Side-chain swaps in a nanobody against a putative translation initiation inhibitor

The target is a putative translation initiation inhibitor from bacteria.

Target sequence: MTRQLISSGSAFEEVAGYSRAVAQDPWVFVSGTSGYKNGEISDDVAEQARQALDTIAQALAQGGASLKDVVRVRAFVTEASFFERIAPVLGEAFRGVRPANTTVVTGLVDPKMKVEIEVTALKS

Starting nanobody, numbered sequentially along the chain: QVQLVETGGGLVQPGGSLRLSCTASGFTDDNVFMNWVRQAPGKGLEWLSLIFVKSNWTSYADSVKGRFTISRDNAKNTLYLQMNSLQPDDTAVYFCARQPLGARDEPIYSYDHWGQGTQVTVSS

Computed backbone of the complex, before any changes:
């Protein structure tokens, strides 16, 4: 079995013992992903979700997968009212794919984070 | 508006010591990492050290471990880098930079605020 560790280049991957994603055929597991990009994050939870999905797509591509291969989504929002804001974003990203989904309200590690998204892909 | 200002650079002989300071203003959120980064003439950025403001947890690059010490005075909102046993290849512009906790998973140097830098020159 060949396991591929996919790195974002973060200084914390070694320190905290994790990877951006792990690919082990036929699976790709992507770590929980925020809307941060270049040290900035939008105030808008829908934009945070869009940026998180873009980052997720890039990690999947390094594992030979795409959003079309996603079978499991977990979305963590900081307020119940954010569900209606991110639902269209998820619907657009997964059109024709329709993965299993869990959305829950929870605290996140940074007060500016309003959503975090985790996916698992199964390559055909 | 976050501002970071480095001071304490200068000319030292090999084997000497310097202490750099980075005075921060415009933020009260302690869910951030403060970093020291350097850039030698004609070279790329090199990460040196970080401190998590909330807990004072620290980490160092192997190249400076044992010679450099990061610390912080919370009352003065000032970050320090004590540099000992300096060598000519420590010659660089030294920057302090801030990273929100939620951005820690991004590629290294994805910081939301940077200081202007201070020159350190080590020559015999």

All structures and outcomes here are computed predictions, and no binding was measured.

How does Pro107Gln in the binder's CDR3 look for binding?

Prediction: Very poor; modelled binding falls far below that of the starting design, which remains the baseline. Pro107 only grazes the target loop from Ser8 to Ser10, yet with glutamine the binder cannot be placed reliably. Proline restricts the backbone, so its likely job is to hold CDR3 in shape.

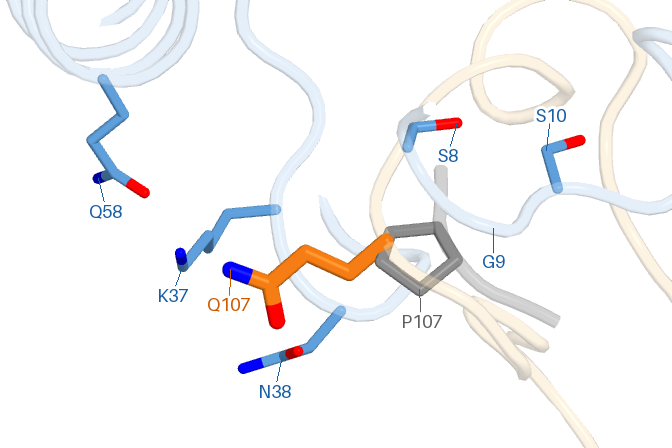
Pro107Gln near target Ser8, Gly9 and Ser10, with the old side chain gray, the new one orange and target residues blue. Here and below, any dashes link polar atoms that lie close in one sampled model; only those that persist from model to model count as bonds in the text.

I'm worried Asp112Tyr in CDR3 might wreck binding. Should I be?

Prediction: No, it seems to leave predicted binding alone, and the baseline stays. Tyrosine keeps the aspartate's contact with target Gly39 and also reaches Glu40. Elsewhere, binder Trp47 meets target Ala11 and Val15, and binder Ser59 meets Val15, while binder Leu50 leaves target Phe12. Extra contacts need not add up to a gain.

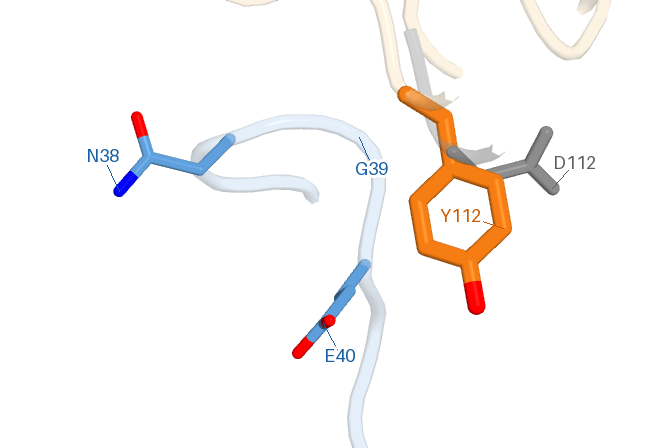
Asp112Tyr beside target Asn38, Gly39 and Glu40.

Does combining Asn31Thr, Leu50Gly, Glu106Asp and Ile108Val hurt or help binding?

Prediction: It hurts computed binding badly and is dropped. In the baseline, Asn31 in CDR1 brushes target Pro111, and Leu50 in CDR2 rests against target Phe12. In CDR3, Glu106 hydrogen-bonds to the target backbone from Lys37 to Gly39, and Ile108 shares a backbone hydrogen bond with target Gly9. The variant has no dependable bound arrangement. Shorter side chains may leave gaps or fall short of their partners, but no single swap can be blamed.

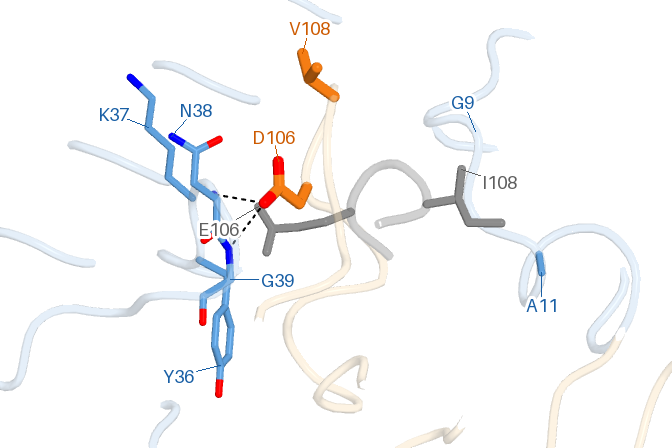
Glu106Asp and Ile108Val with target Gly9, Ala11 and Tyr36 to Gly39.

Rank Gly102Leu in CDR3 against the baseline: which binds more strongly?

Prediction: The baseline is expected to bind far more strongly and is kept. The backbone of Gly102 hydrogen-bonds to target Asp110, whereas the leucine design finds no convincing position on the target. The loop probably needs either glycine's small size or its backbone freedom here.

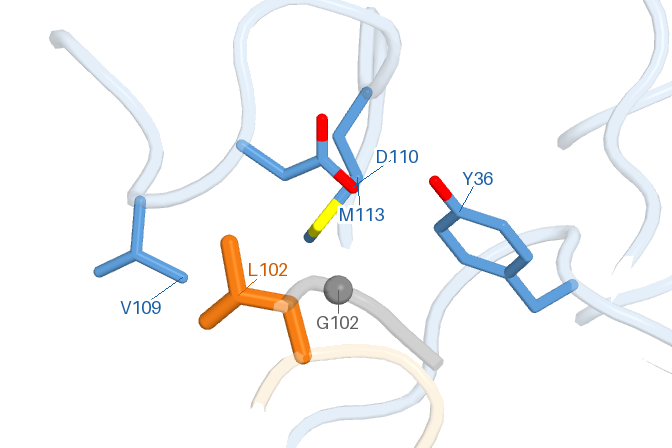
Gly102Leu among target Tyr36, Val109, Asp110 and Met113.

How does Ser110Phe in CDR3 look for binding?

Prediction: Unremarkable, with modelled binding about the same, so serine stays. Both side chains lie against target Asn38. Binder Trp47 and Ser59 gain contacts on the target helix carrying Ala11 and Val15, while binder Ile108 loses its backbone hydrogen bond to target Gly9. The site appears to tolerate a ring without rewarding it.

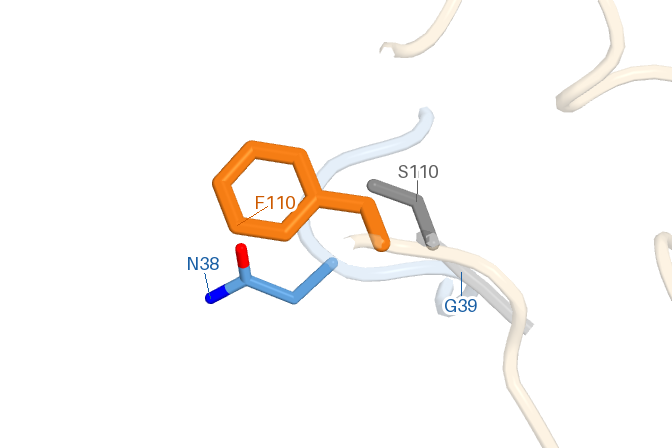
Ser110Phe beside target Asn38 and Gly39.

Should I worry that Arg104Trp in CDR3 might wreck binding?

Prediction: No, it is expected to enhance binding, and this design becomes the baseline. Tryptophan keeps the arginine's backbone hydrogen bond to target Ser10 and its contact with Phe12, and adds contact with target Tyr18. A broad indole ring plausibly suits these aromatic neighbours better than a flexible, charged chain. Next door, binder Asp105 trades a hydrogen bond to target Tyr18 for a salt bridge with target Arg20, which may also contribute.

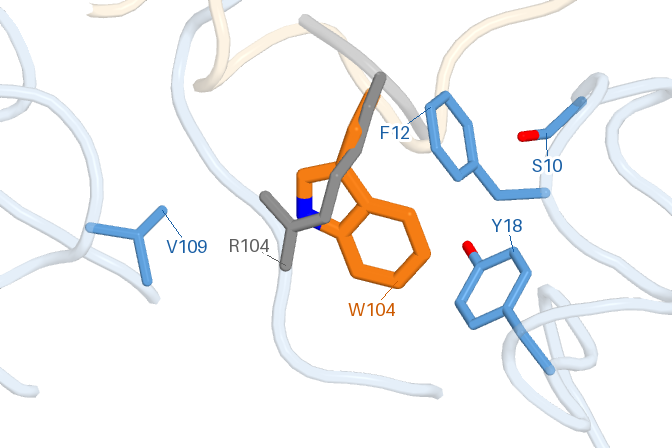
Arg104Trp with target Ser10, Phe12, Tyr18 and Val109.

Do Asn31Met, Phe33Met, Leu50Tyr and Trp104Tyr together hurt or help binding?

Prediction: They hurt predicted binding, and none is kept. Met31 still touches target Pro111, and Tyr104 has the same partners as the tryptophan. However, binder positions 33 and 57 lose their hold on target Phe12, and Tyr50 only skims it, although binder Phe52 gains contact there. A looser hydrophobic cluster around Phe12 is a reasonable explanation, with each swap's share unresolved.

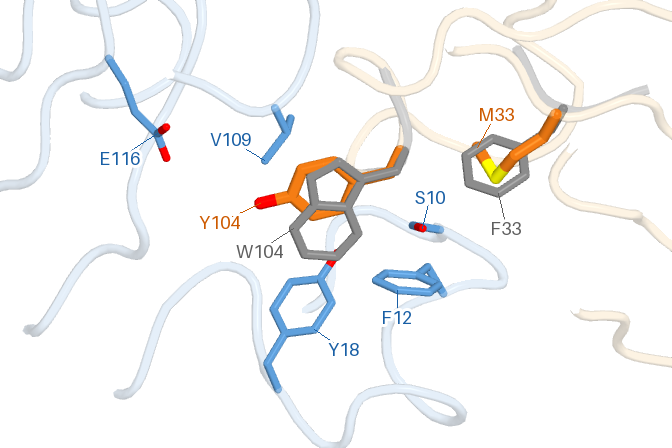
Trp104Tyr and Phe33Met with target Ser10, Phe12 and Tyr18.

Which binds the target more strongly, Gly102Asp or the baseline?

Prediction: The baseline, by a wide computed margin, so glycine stays. Glycine's backbone bonds to target Asp110, but the aspartate design has no trustworthy placement. Repulsion from Asp110 is conceivable. Since uncharged leucine also fares very badly, crowding or backbone strain better explains both results.

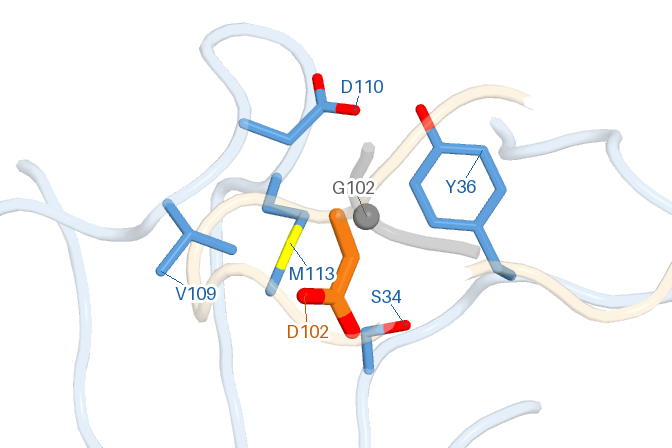
Gly102Asp laid onto the earlier design's pose, near target Ser34, Tyr36, Asp110 and Met113.

How does Asp105His in CDR3 look for binding?

Prediction: Poor; modelled binding deteriorates, and the baseline holds. Histidine retains the backbone hydrogen bond to target Ser8 and the contact with Tyr18, but replaces the salt bridge to target Arg20 with a hydrogen bond to the backbone of target Gly32. A mostly neutral ring seems a weak substitute for a carboxylate facing arginine.

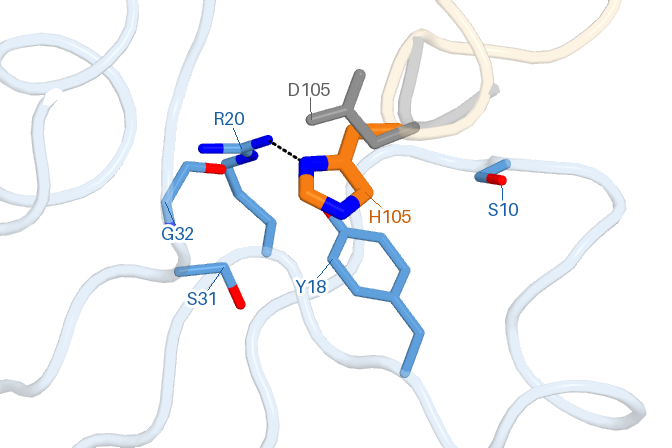
Asp105His with target Tyr18, Arg20 and Gly32.

I'm worried Glu106Tyr might spoil binding. Should I be?

Prediction: Yes, binding is predicted to worsen greatly, and the swap is dropped. Tyrosine still lies against target Tyr36 and Lys37, but glutamate's hydrogen bonds to the backbone of target Asn38 and Gly39 give way to a bond with the Tyr36 backbone. A carboxylate can gather neighbouring backbone NH groups in a way a phenol cannot, which probably matters here. Binder Ile108 also loses its bond to target Gly9, though Ser110Phe shows that loss without a net penalty.

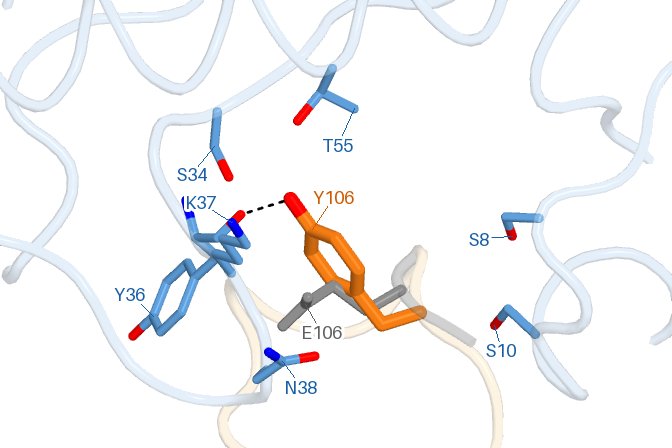
Glu106Tyr with target Ser34, Tyr36, Lys37 and Asn38.

Does the CDR3 set Leu101Ile, Ile108Leu, Tyr109Thr and Asp112Gly hurt or help binding?

Prediction: It helps computed binding, and all four swaps enter the baseline. Position 101 shifts its contact from target Val109 to Asp110. Leu108 loses the backbone bond to target Gly9, Gly112 gives up contact with target Gly39, and binder position 109 has no lasting partner before or after. Binder Trp47 and Ser59 settle against the target helix, but they also do so in designs that bring no gain. The contacts do not clearly explain this result.

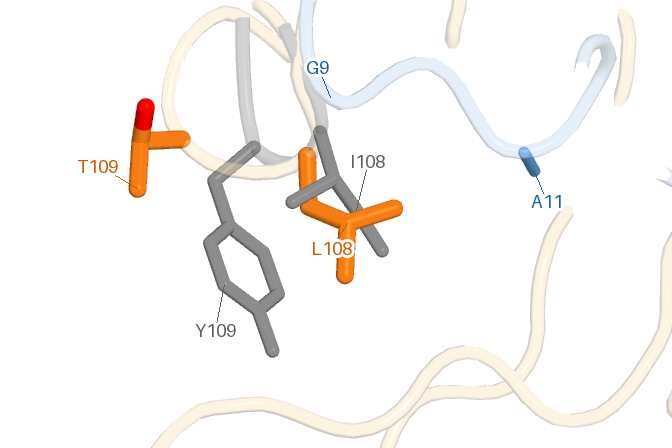
Ile108Leu and Tyr109Thr with target Gly9 and Ala11.

Rank Trp57Met in CDR2 against the baseline: which binds more strongly?

Prediction: The baseline is modelled as stronger and is retained. Trp57 covers Phe12 and Val15 on the target helix, while methionine makes no persistent contact. A new backbone hydrogen bond from binder Gly102 to target Ser34 does not make up the difference. Both side chains are hydrophobic, so the ring's breadth is probably what counts.

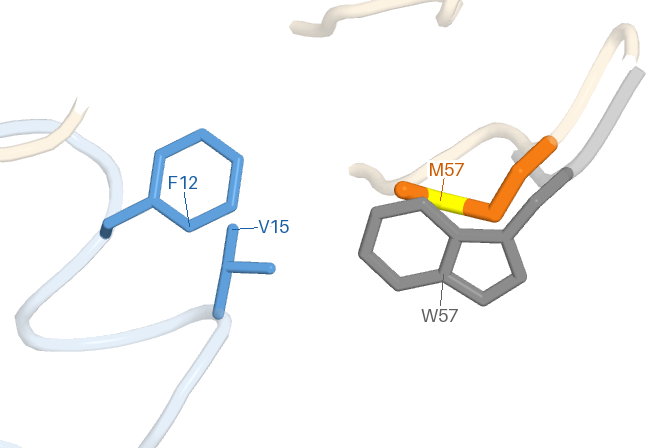
Trp57Met beside target Phe12 and Val15.

How do Asn56Gly, Ile101Val, Trp104Arg and Leu108Ile together look for binding?

Prediction: Poor; expected binding declines, and the baseline is unchanged. Position 56 in CDR2 has no stable target contact in either form. Val101 touches target Val109 in place of Asp110, Ile108 regains the backbone bond to target Gly9, and Arg104 lacks tryptophan's contact with target Tyr18. Trp104Arg is the likeliest cause because the opposite swap helps on its own, but this design does not isolate it.

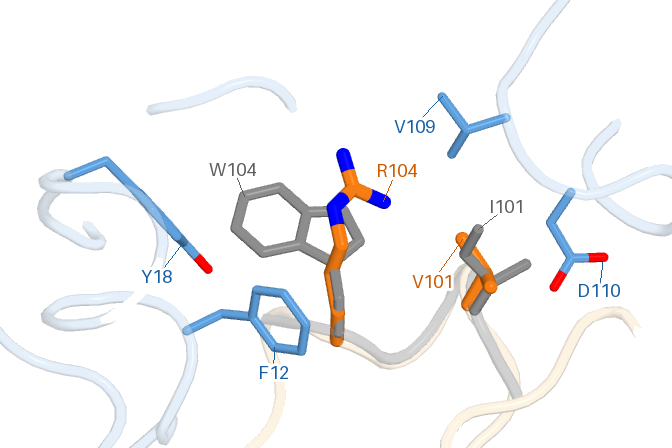
Trp104Arg and Ile101Val with target Phe12, Tyr18, Val109 and Asp110.

Should I worry that Leu108Ile alone might wreck binding?

Prediction: No, it is predicted to strengthen binding, and it joins the baseline. Leucine only brushes target Gly9 and Ala11, whereas isoleucine restores the hydrogen bond between its own backbone and that of Gly9. Isoleucine branches close to the main chain and may favor the extended shape this bond needs. The earlier set containing Ile108Leu therefore appears to gain in spite of that swap.

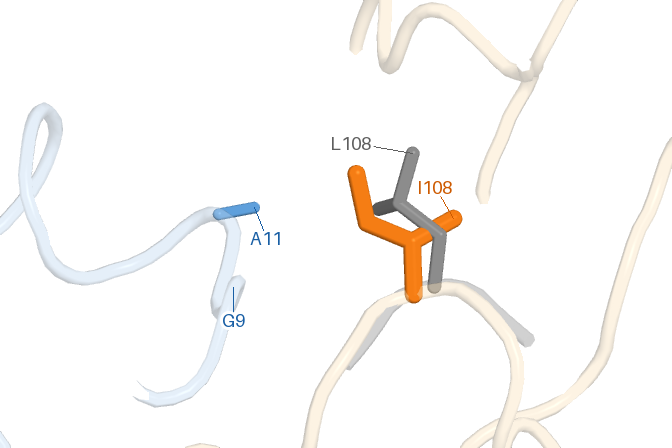
Leu108Ile beside target Gly9 and Ala11.

Do Phe33Pro, Trp57Val, Asp105Glu and Glu106Gln together hurt or help binding?

Prediction: They hurt modelled binding severely and are dropped. Pro33 still touches target Phe12, but Val57 loses the helix. Glu105 keeps its charge yet forms no salt bridge with target Arg20, hydrogen-bonding to target Ser34 instead. Gln106 bonds to the backbone of target Tyr36 in place of Asn38 and Gly39, much as tyrosine does. Binder Asn31, Ile101 and Pro107 also lose contacts. Several anchors seem to weaken at once, and their effects cannot be separated.

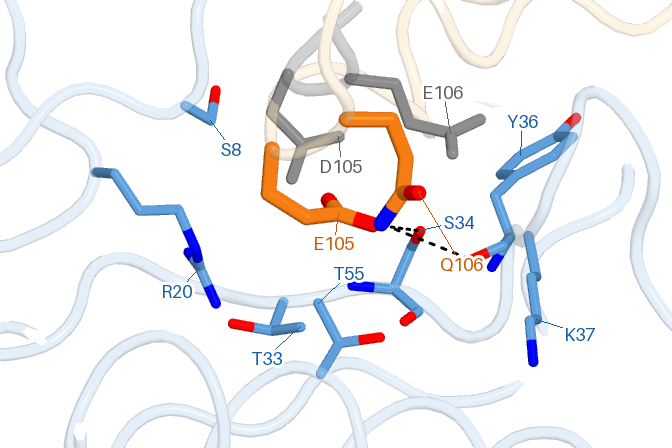
Asp105Glu and Glu106Gln with target Ser8, Arg20, Ser34 and Tyr36.

The best design overall carries Leu101Ile, Arg104Trp, Tyr109Thr and Asp112Gly, with position 108 back at its original isoleucine. It is predicted to bind far better than the start, with a confidently modelled interface.

Final sequence: QVQLVETGGGLVQPGGSLRLSCTASGFTDDNVFMNWVRQAPGKGLEWLSLIFVKSNWTSYADSVKGRFTISRDNAKNTLYLQMNSLQPDDTAVYFCARQPIGAWDEPITSYGHWGQGTQVTVSS

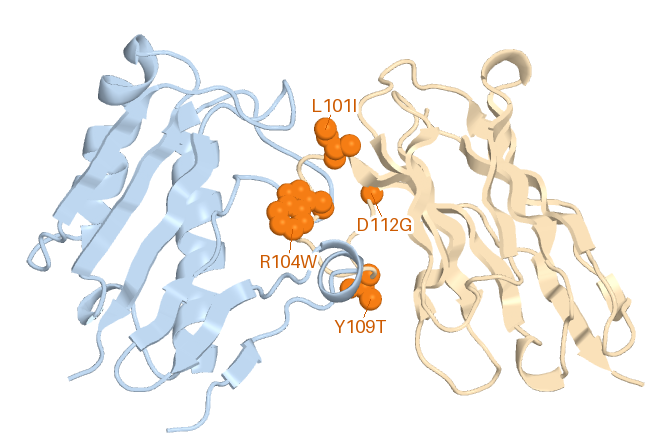
The whole final complex, with the target pale blue, the binder pale orange and side chains that differ from the start as orange spheres.

Against this target, the predictions favor a binder whose CDR3 carries most of the interface. They prefer tryptophan at 104 against target Phe12 and Tyr18, aspartate at 105 facing target Arg20, and glutamate at 106 reaching the backbone of target Asn38 and Gly39. Binder Gly102, Pro107 and Ile108 appear to give the loop the shape these contacts require. Outside CDR3, the predictions favor broad hydrophobic cover for target Phe12 and Val15, most clearly from binder Trp57, with Phe33 and Leu50 as likely support.

The changes to avoid are adding a side chain at binder position 102, giving up the proline at 107, removing the carboxylates at 105 or 106, putting leucine at 108, and replacing either Trp57 or Trp104 with a flexible chain. Aromatic rings at 110 and 112 are tolerated but bring no predicted gain.